User: The target is the methylated-DNA-[protein]-cysteine S-methyltransferase DNA binding domain-containing protein from Actinomycetota.

Target sequence: MTPAPPGFHPHPDPTDLTPFQQAVVGVVTTLRKGEVATYAEVADDAGHPGAGQAVANVLRRVPDLPWWRVVPAGGRLYRTHAPTQAPLLRAEGVELTEDTTGRLHVDVG

Starting nanobody, numbered sequentially along the chain: QVQLVESGGGMVQPGGSLRLSCAASGFTISSYVMSWVRRAPGKGPEWVSDISYDDSNIWYADSVKGRFTISRDNAKNTLYLQMNSLKPEDTALYYCARPDPGYPPGKIHWGQGTQVTVSS

Structure prediction before any mutation:
């Protein structure tokens, strides 16, 4: 048995992923350290404008994606996500601001 | 089996220094973002500092910038917080925390905390 080729990394078996779900994985994996995108932007880049909830479902299903780099519209972190998402983003150099209600925001433009 | 144990707290006068330690077991500290979080009497948690797994990025809350320094010793699997120029408003229970990068989010591993009291 020959060793794996240089640069080869085993991937999760994608047989359960639809073409759209594969496109979402592709878009999300291109986000680099310190980059963020909204759910809507990911859905649009994956070819399905308006499918932001489907992006969230992919993040739930596919392991080891940099899910913390995907944020809601306006950059306002969900209260359920912020306790883990905020430290992960700050550790990547992303600036967060707190509004008067205590909610954390990422500047998404 | 993930365990975080803080130590190094105590009473100190304003202007003083303390070094907090957080001994980690059940995981390799160099593989995770690590945080210091404090809870002052009657207040909710305040994130004080985060350090990336590769040390390329360190974040501090504005209230502690220039006075506190986060670091870690990977050989000892230990996280540190050097606190200088301490003020009465730094009085709090200080926790070491490991945000879990898994999805769905929301899981943080906490230590039991170490008390820091700054008063005359």

All structures and binding outcomes here are computed predictions, not measurements. What does the nanobody mutation Gly102Arg do?

Advisor: Gly102Arg is predicted to be helpful, and this design becomes the template. The glycine in CDR3 only grazes target Trp67, whereas arginine rests against target Pro63 and forms a backbone-to-backbone hydrogen bond with Asp64. Nearby contacts shift too: binder Pro99 gains target Leu88, while binder Gly106 loses its hydrogen bond to target Thr84. Replacing the flexible glycine may settle CDR3 against the target's loop.

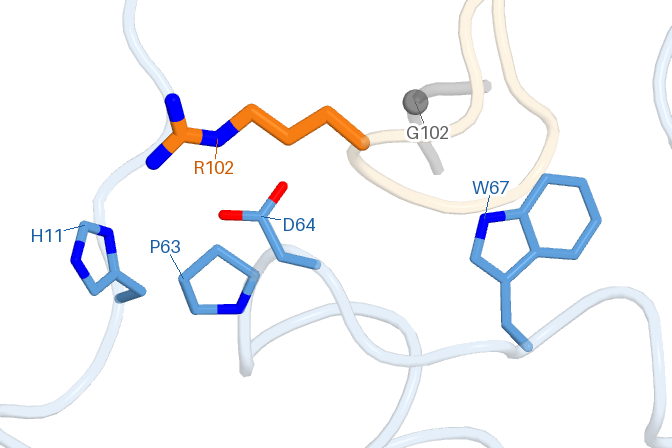
Gly102Arg near target Pro63, Asp64 and Trp67, with the old residue gray, the new one orange and target residues blue. Each close-up shows one of several predicted models, with close polar atoms joined by dashes; only those that persist from model to model count as bonds in the text.

User: What about Tyr53Gln together with Pro104Phe?

Advisor: The pair is predicted to be helpful, so both join the template. In CDR2, Tyr53 has no consistent contact, and glutamine just brushes target Ala91. In CDR3, Phe104 keeps proline's contacts with target Leu59, Arg60 and Trp67 and adds His81, although binder Asp54 loses its salt bridge to target Lys33. The aromatic ring plausibly covers its patch better, but this design cannot separate the two mutations.

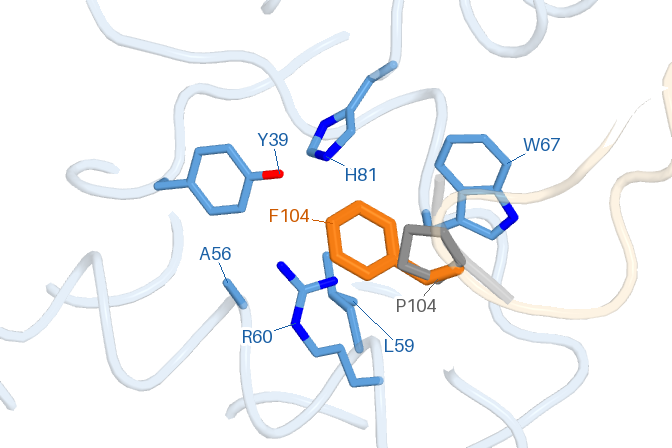
Pro104Phe among target Leu59, Arg60, Trp67 and His81.

User: How does Ser52Phe with Trp59Arg fare?

Advisor: Together they are predicted to be very harmful, and the template stands. In its CDR2, Ser52 sits against target Ala91, while Trp59 hydrogen-bonds to the backbone of target Arg90 and lies across Arg90, Gly93, Val94 and Glu95. The variant has no reliable modeled placement. Phenylalanine might crowd Ala91, or arginine might be repelled by Arg90, but neither can be singled out.

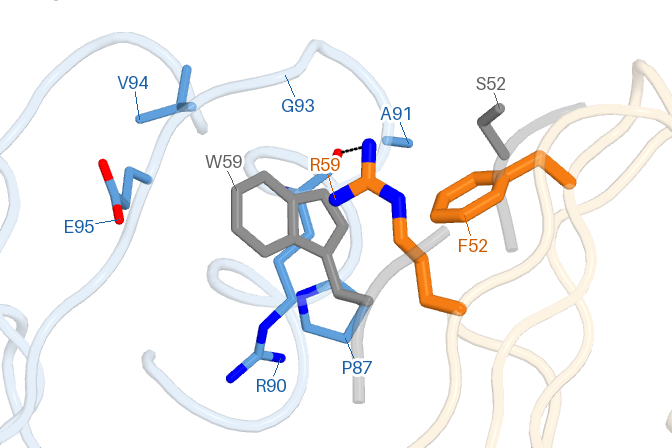
Ser52Phe and Trp59Arg near target Arg90, Ala91, Gly93 and Glu95.

User: And Tyr103Thr?

Advisor: It is predicted to be harmless, with no real gain, so the template keeps tyrosine. That CDR3 ring leans on target Phe8 and Pro63, whereas threonine only skims Pro63 and Trp67. The ring's contacts appear dispensable.

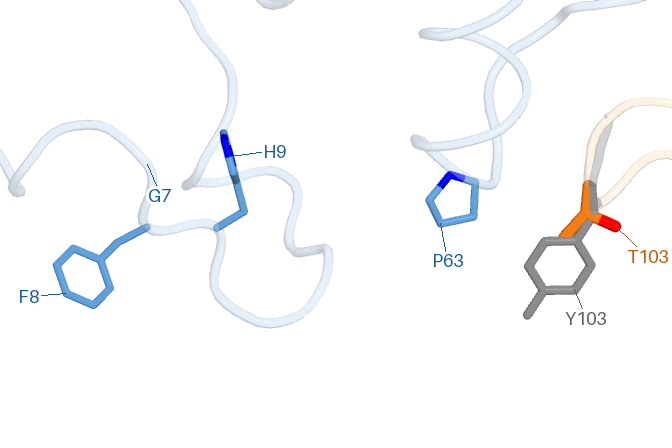
Tyr103Thr beside target Phe8 and Pro63.

User: What happens with Arg102His?

Advisor: The prediction is a harmless swap, and arginine stays. Histidine retains the backbone hydrogen bond and packing with target Asp64, replacing the salt bridge with a hydrogen bond. This suggests that a full positive charge is unnecessary here.

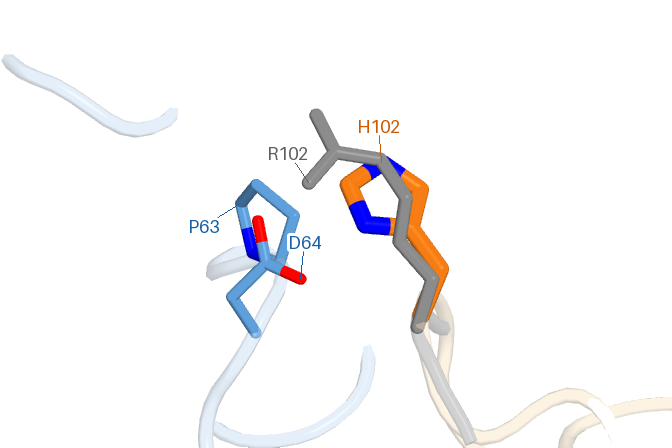
Arg102His beside target Pro63 and Asp64.

User: What does Ser56Glu do?

Advisor: Ser56Glu is predicted to be harmless, leaving the template unchanged. The CDR2 serine scarcely reaches target Lys33. Glutamate could in principle pair with that lysine, but it makes no lasting target contact in the model.

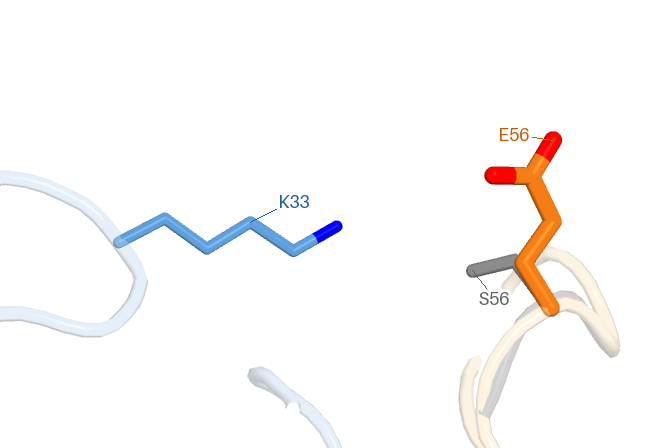
Ser56Glu near target Lys33.

User: How about Tyr103Gly?

Advisor: This mutation is predicted to be very harmful and is dropped. Tyrosine contacts target Phe8 and Pro63, while the glycine design cannot be placed on the target with confidence. Since threonine is tolerated, losing the ring is an unlikely explanation. Glycine may instead make CDR3 too flexible to hold its shape.

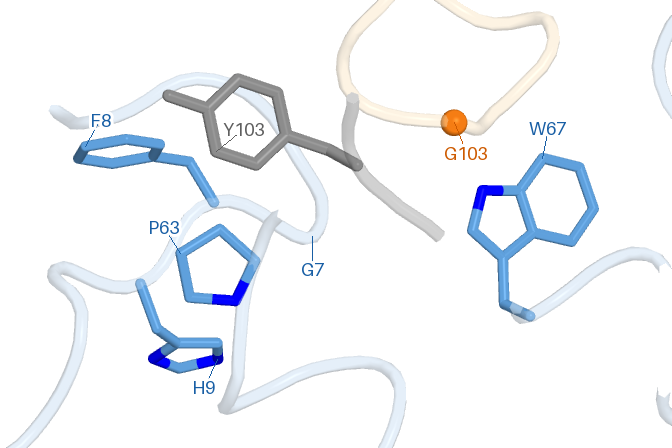
Tyr103Gly laid onto the template's pose, near target Phe8, Pro63 and Trp67.

User: What is the effect of Pro99Ile?

Advisor: It is predicted to be helpful and enters the template. Proline, early in CDR3, touches Pro87 and Leu88 on a target helix. Isoleucine keeps both and extends to Thr84, and the backbone of binder Pro105 gains a hydrogen bond to that same threonine. The larger, branched hydrophobic side chain probably fits the helix face more fully.

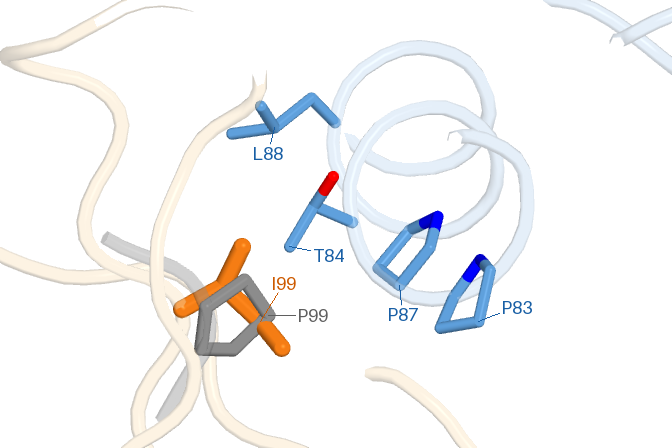
Pro99Ile beside target Thr84, Pro87 and Leu88.

User: And its neighbor, Asp100Ile?

Advisor: That change is predicted to be harmless, and the template retains aspartate. Neither residue steadily engages the target. Elsewhere, binder Trp47 trades target Arg90 for Pro83, and binder Trp59 loses its hydrogen bond to Arg90 and its contact with Gly93. Binder Val33 and Arg102 pick up packing, with little net effect.

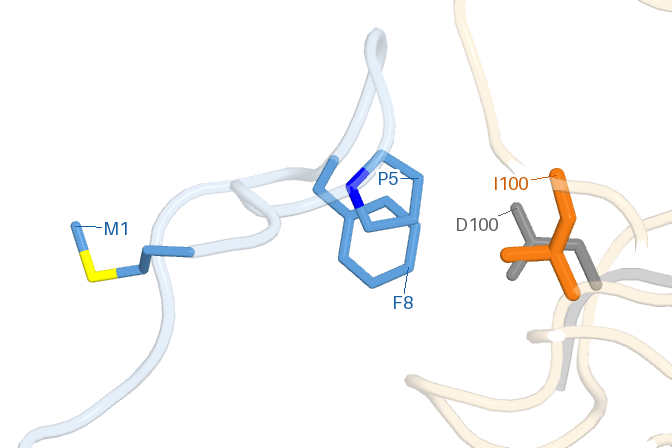
Asp100Ile with target Met1, Pro5 and Phe8.

User: How does Phe104Ile compare?

Advisor: Phe104Ile is predicted to be harmful, so phenylalanine stays. Isoleucine still meets target Arg60 and Trp67 but gives up Leu59 and His81, and contacts around target Arg90 also loosen. Hydrophobicity alone seems insufficient at this position, where a broad, flat ring can span the patch.

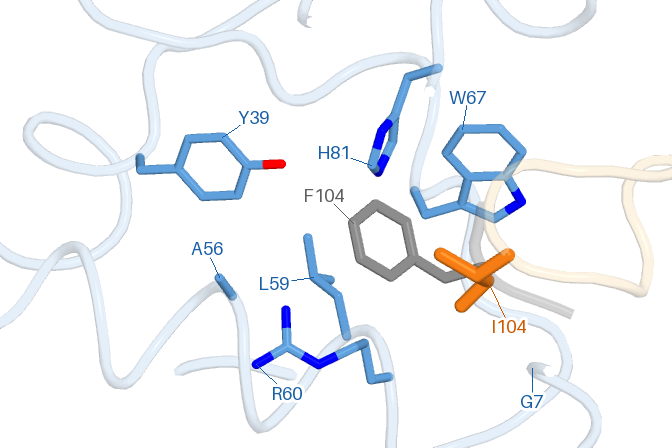
Phe104Ile among target Leu59, Arg60, Trp67 and His81.

User: What about Tyr103Val?

Advisor: Valine is predicted to be harmless but is not carried forward. Tyrosine, which in this template lies against target Pro5 and Pro63, gives way to glancing contacts with Pro63 and Trp67. Like threonine, valine may restrain the backbone in a way that glycine cannot.

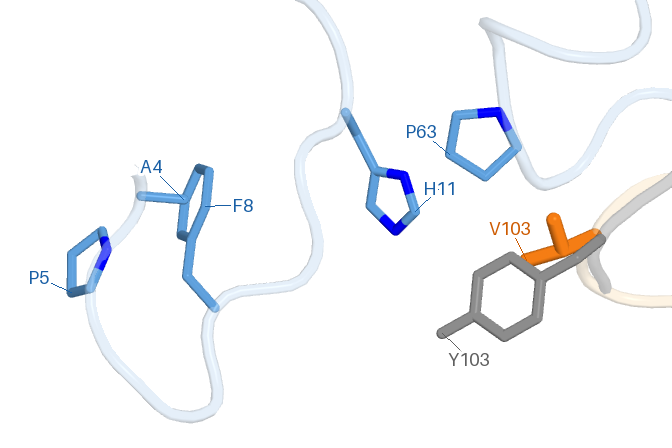
Tyr103Val near target Pro5, Phe8 and Pro63.

User: What does Asp100Gly do?

Advisor: It is predicted to be very harmful, and the template is kept. Neither aspartate nor glycine holds a target contact, and the losses around target Arg90 match those of the harmless Asp100Ile, so contacts do not explain the result. Excess flexibility in CDR3 is one possibility.

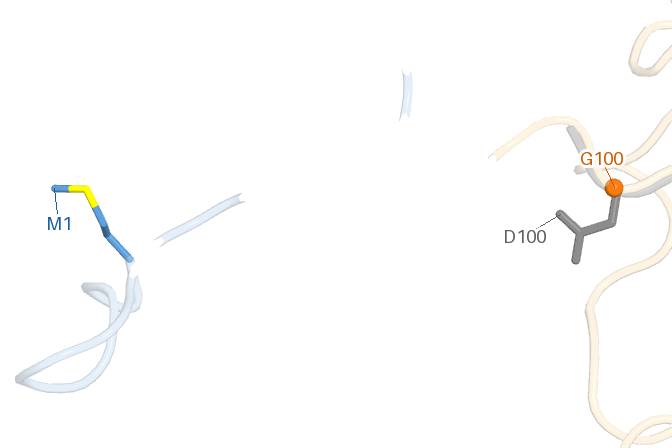
Asp100Gly with target Met1.

User: How does Trp59Asp fare?

Advisor: The mutation is predicted to be harmless, though tryptophan remains in the template. Aspartate still touches target Arg90 but loses the backbone hydrogen bond and the contacts with Gly93, Val94 and Glu95. Its negative charge near Arg90 might compensate, although no salt bridge is modeled for it. Losing tryptophan is therefore unlikely to explain the Ser52Phe and Trp59Arg outcome by itself.

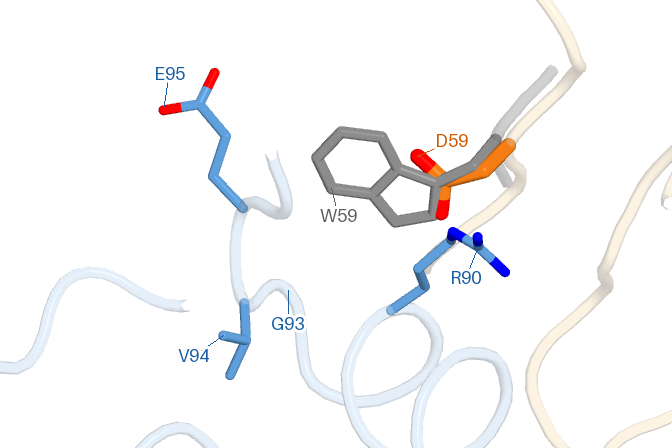
Trp59Asp beside target Arg90, Gly93, Val94 and Glu95.

User: And Asn57Ser?

Advisor: Asn57Ser is predicted to be harmless, and the template does not change. The CDR2 asparagine rests on target Ala91 and hydrogen-bonds to its backbone. Serine preserves the packing and bonds to the backbone of target Arg90 instead, apparently an even exchange.

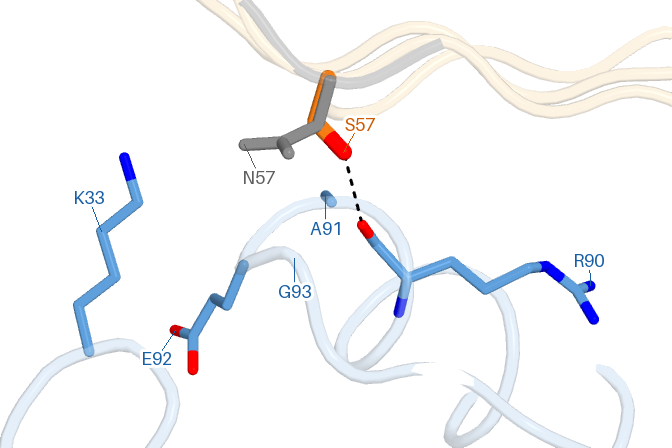
Asn57Ser near target Arg90, Ala91 and Glu92.

User: What happens with Arg102Ser plus Phe104Pro?

Advisor: The combination is predicted to be harmful, and neither is kept. Ser102 loses arginine's salt bridge, backbone hydrogen bond and packing with target Asp64, and merely brushes Trp67. Pro104 retains only a faint touch on target Arg60 from the patch that phenylalanine covers. Either loss could contribute, and their shares are unresolved.

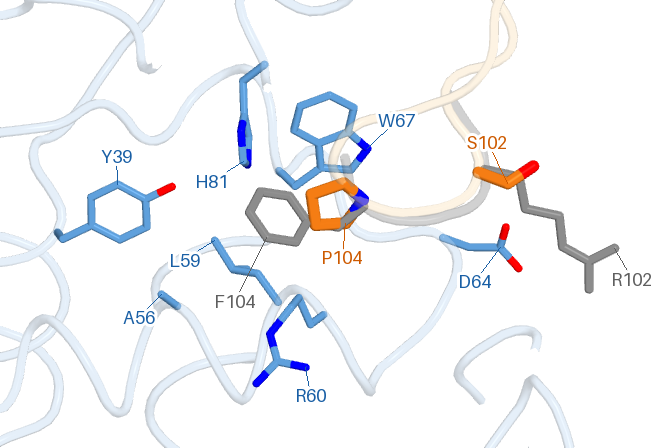
Arg102Ser and Phe104Pro near target Arg60, Asp64, Trp67 and His81.

User: What about Asn57Phe?

Advisor: It is predicted to be harmless, with no advantage over the template, which keeps asparagine. Phenylalanine gives up the hydrogen bond to target Ala91 but spreads over Ala91, Glu92 and Gly93. The wider packing may offset the lost bond.

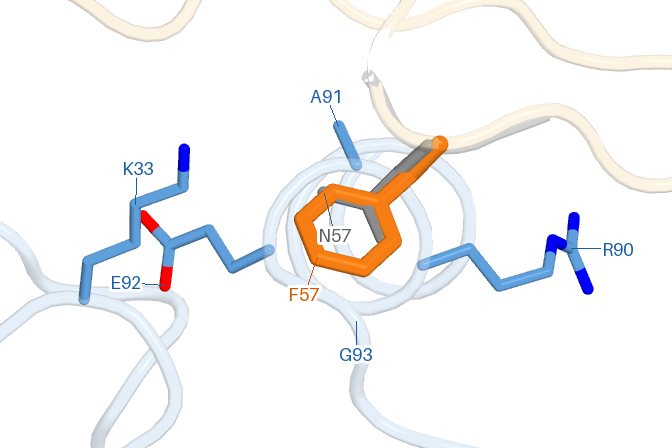
Asn57Phe beside target Ala91, Glu92 and Gly93.

User: Which design is best overall, and what does this target want from a binder?

Advisor: The best design carries Tyr53Gln, Pro99Ile, Gly102Arg and Pro104Phe. It is predicted to be far better than the starting nanobody, with a confidently modeled interface.

Its sequence is: QVQLVESGGGMVQPGGSLRLSCAASGFTISSYVMSWVRRAPGKGPEWVSDISQDDSNIWYADSVKGRFTISRDNAKNTLYLQMNSLKPEDTALYYCARIDPRYFPGKIHWGQGTQVTVSS

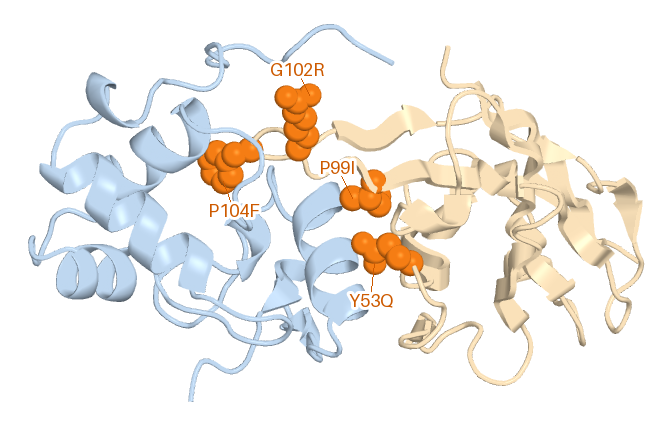
The final complex, with the target pale blue, the binder pale orange and side chains that differ from the start as orange spheres.

The predictions favor a CDR3 with a branched hydrophobic residue at 99 against target Thr84, Pro87 and Leu88, and an aromatic ring at 104 across target Leu59, Arg60, Trp67 and His81. At 102 they favor a residue that engages target Asp64, with arginine and histidine serving about equally.

Binder Val33, Trp47, Asp50 and Ile108 also line the target helix, with Asp50 forming a salt bridge to target Arg90, while the backbone of binder Pro101 hydrogen-bonds to target Trp67. No design tests these positions.

There is predicted latitude at binder positions 56 and 57, and 59 accepts tryptophan or aspartate. Position 100 tolerates isoleucine, and 103 tolerates threonine or valine. The predictions argue against glycine at 100 or 103, against replacing the ring at 104 with isoleucine, and against the pairs Arg102Ser with Phe104Pro and Ser52Phe with Trp59Arg.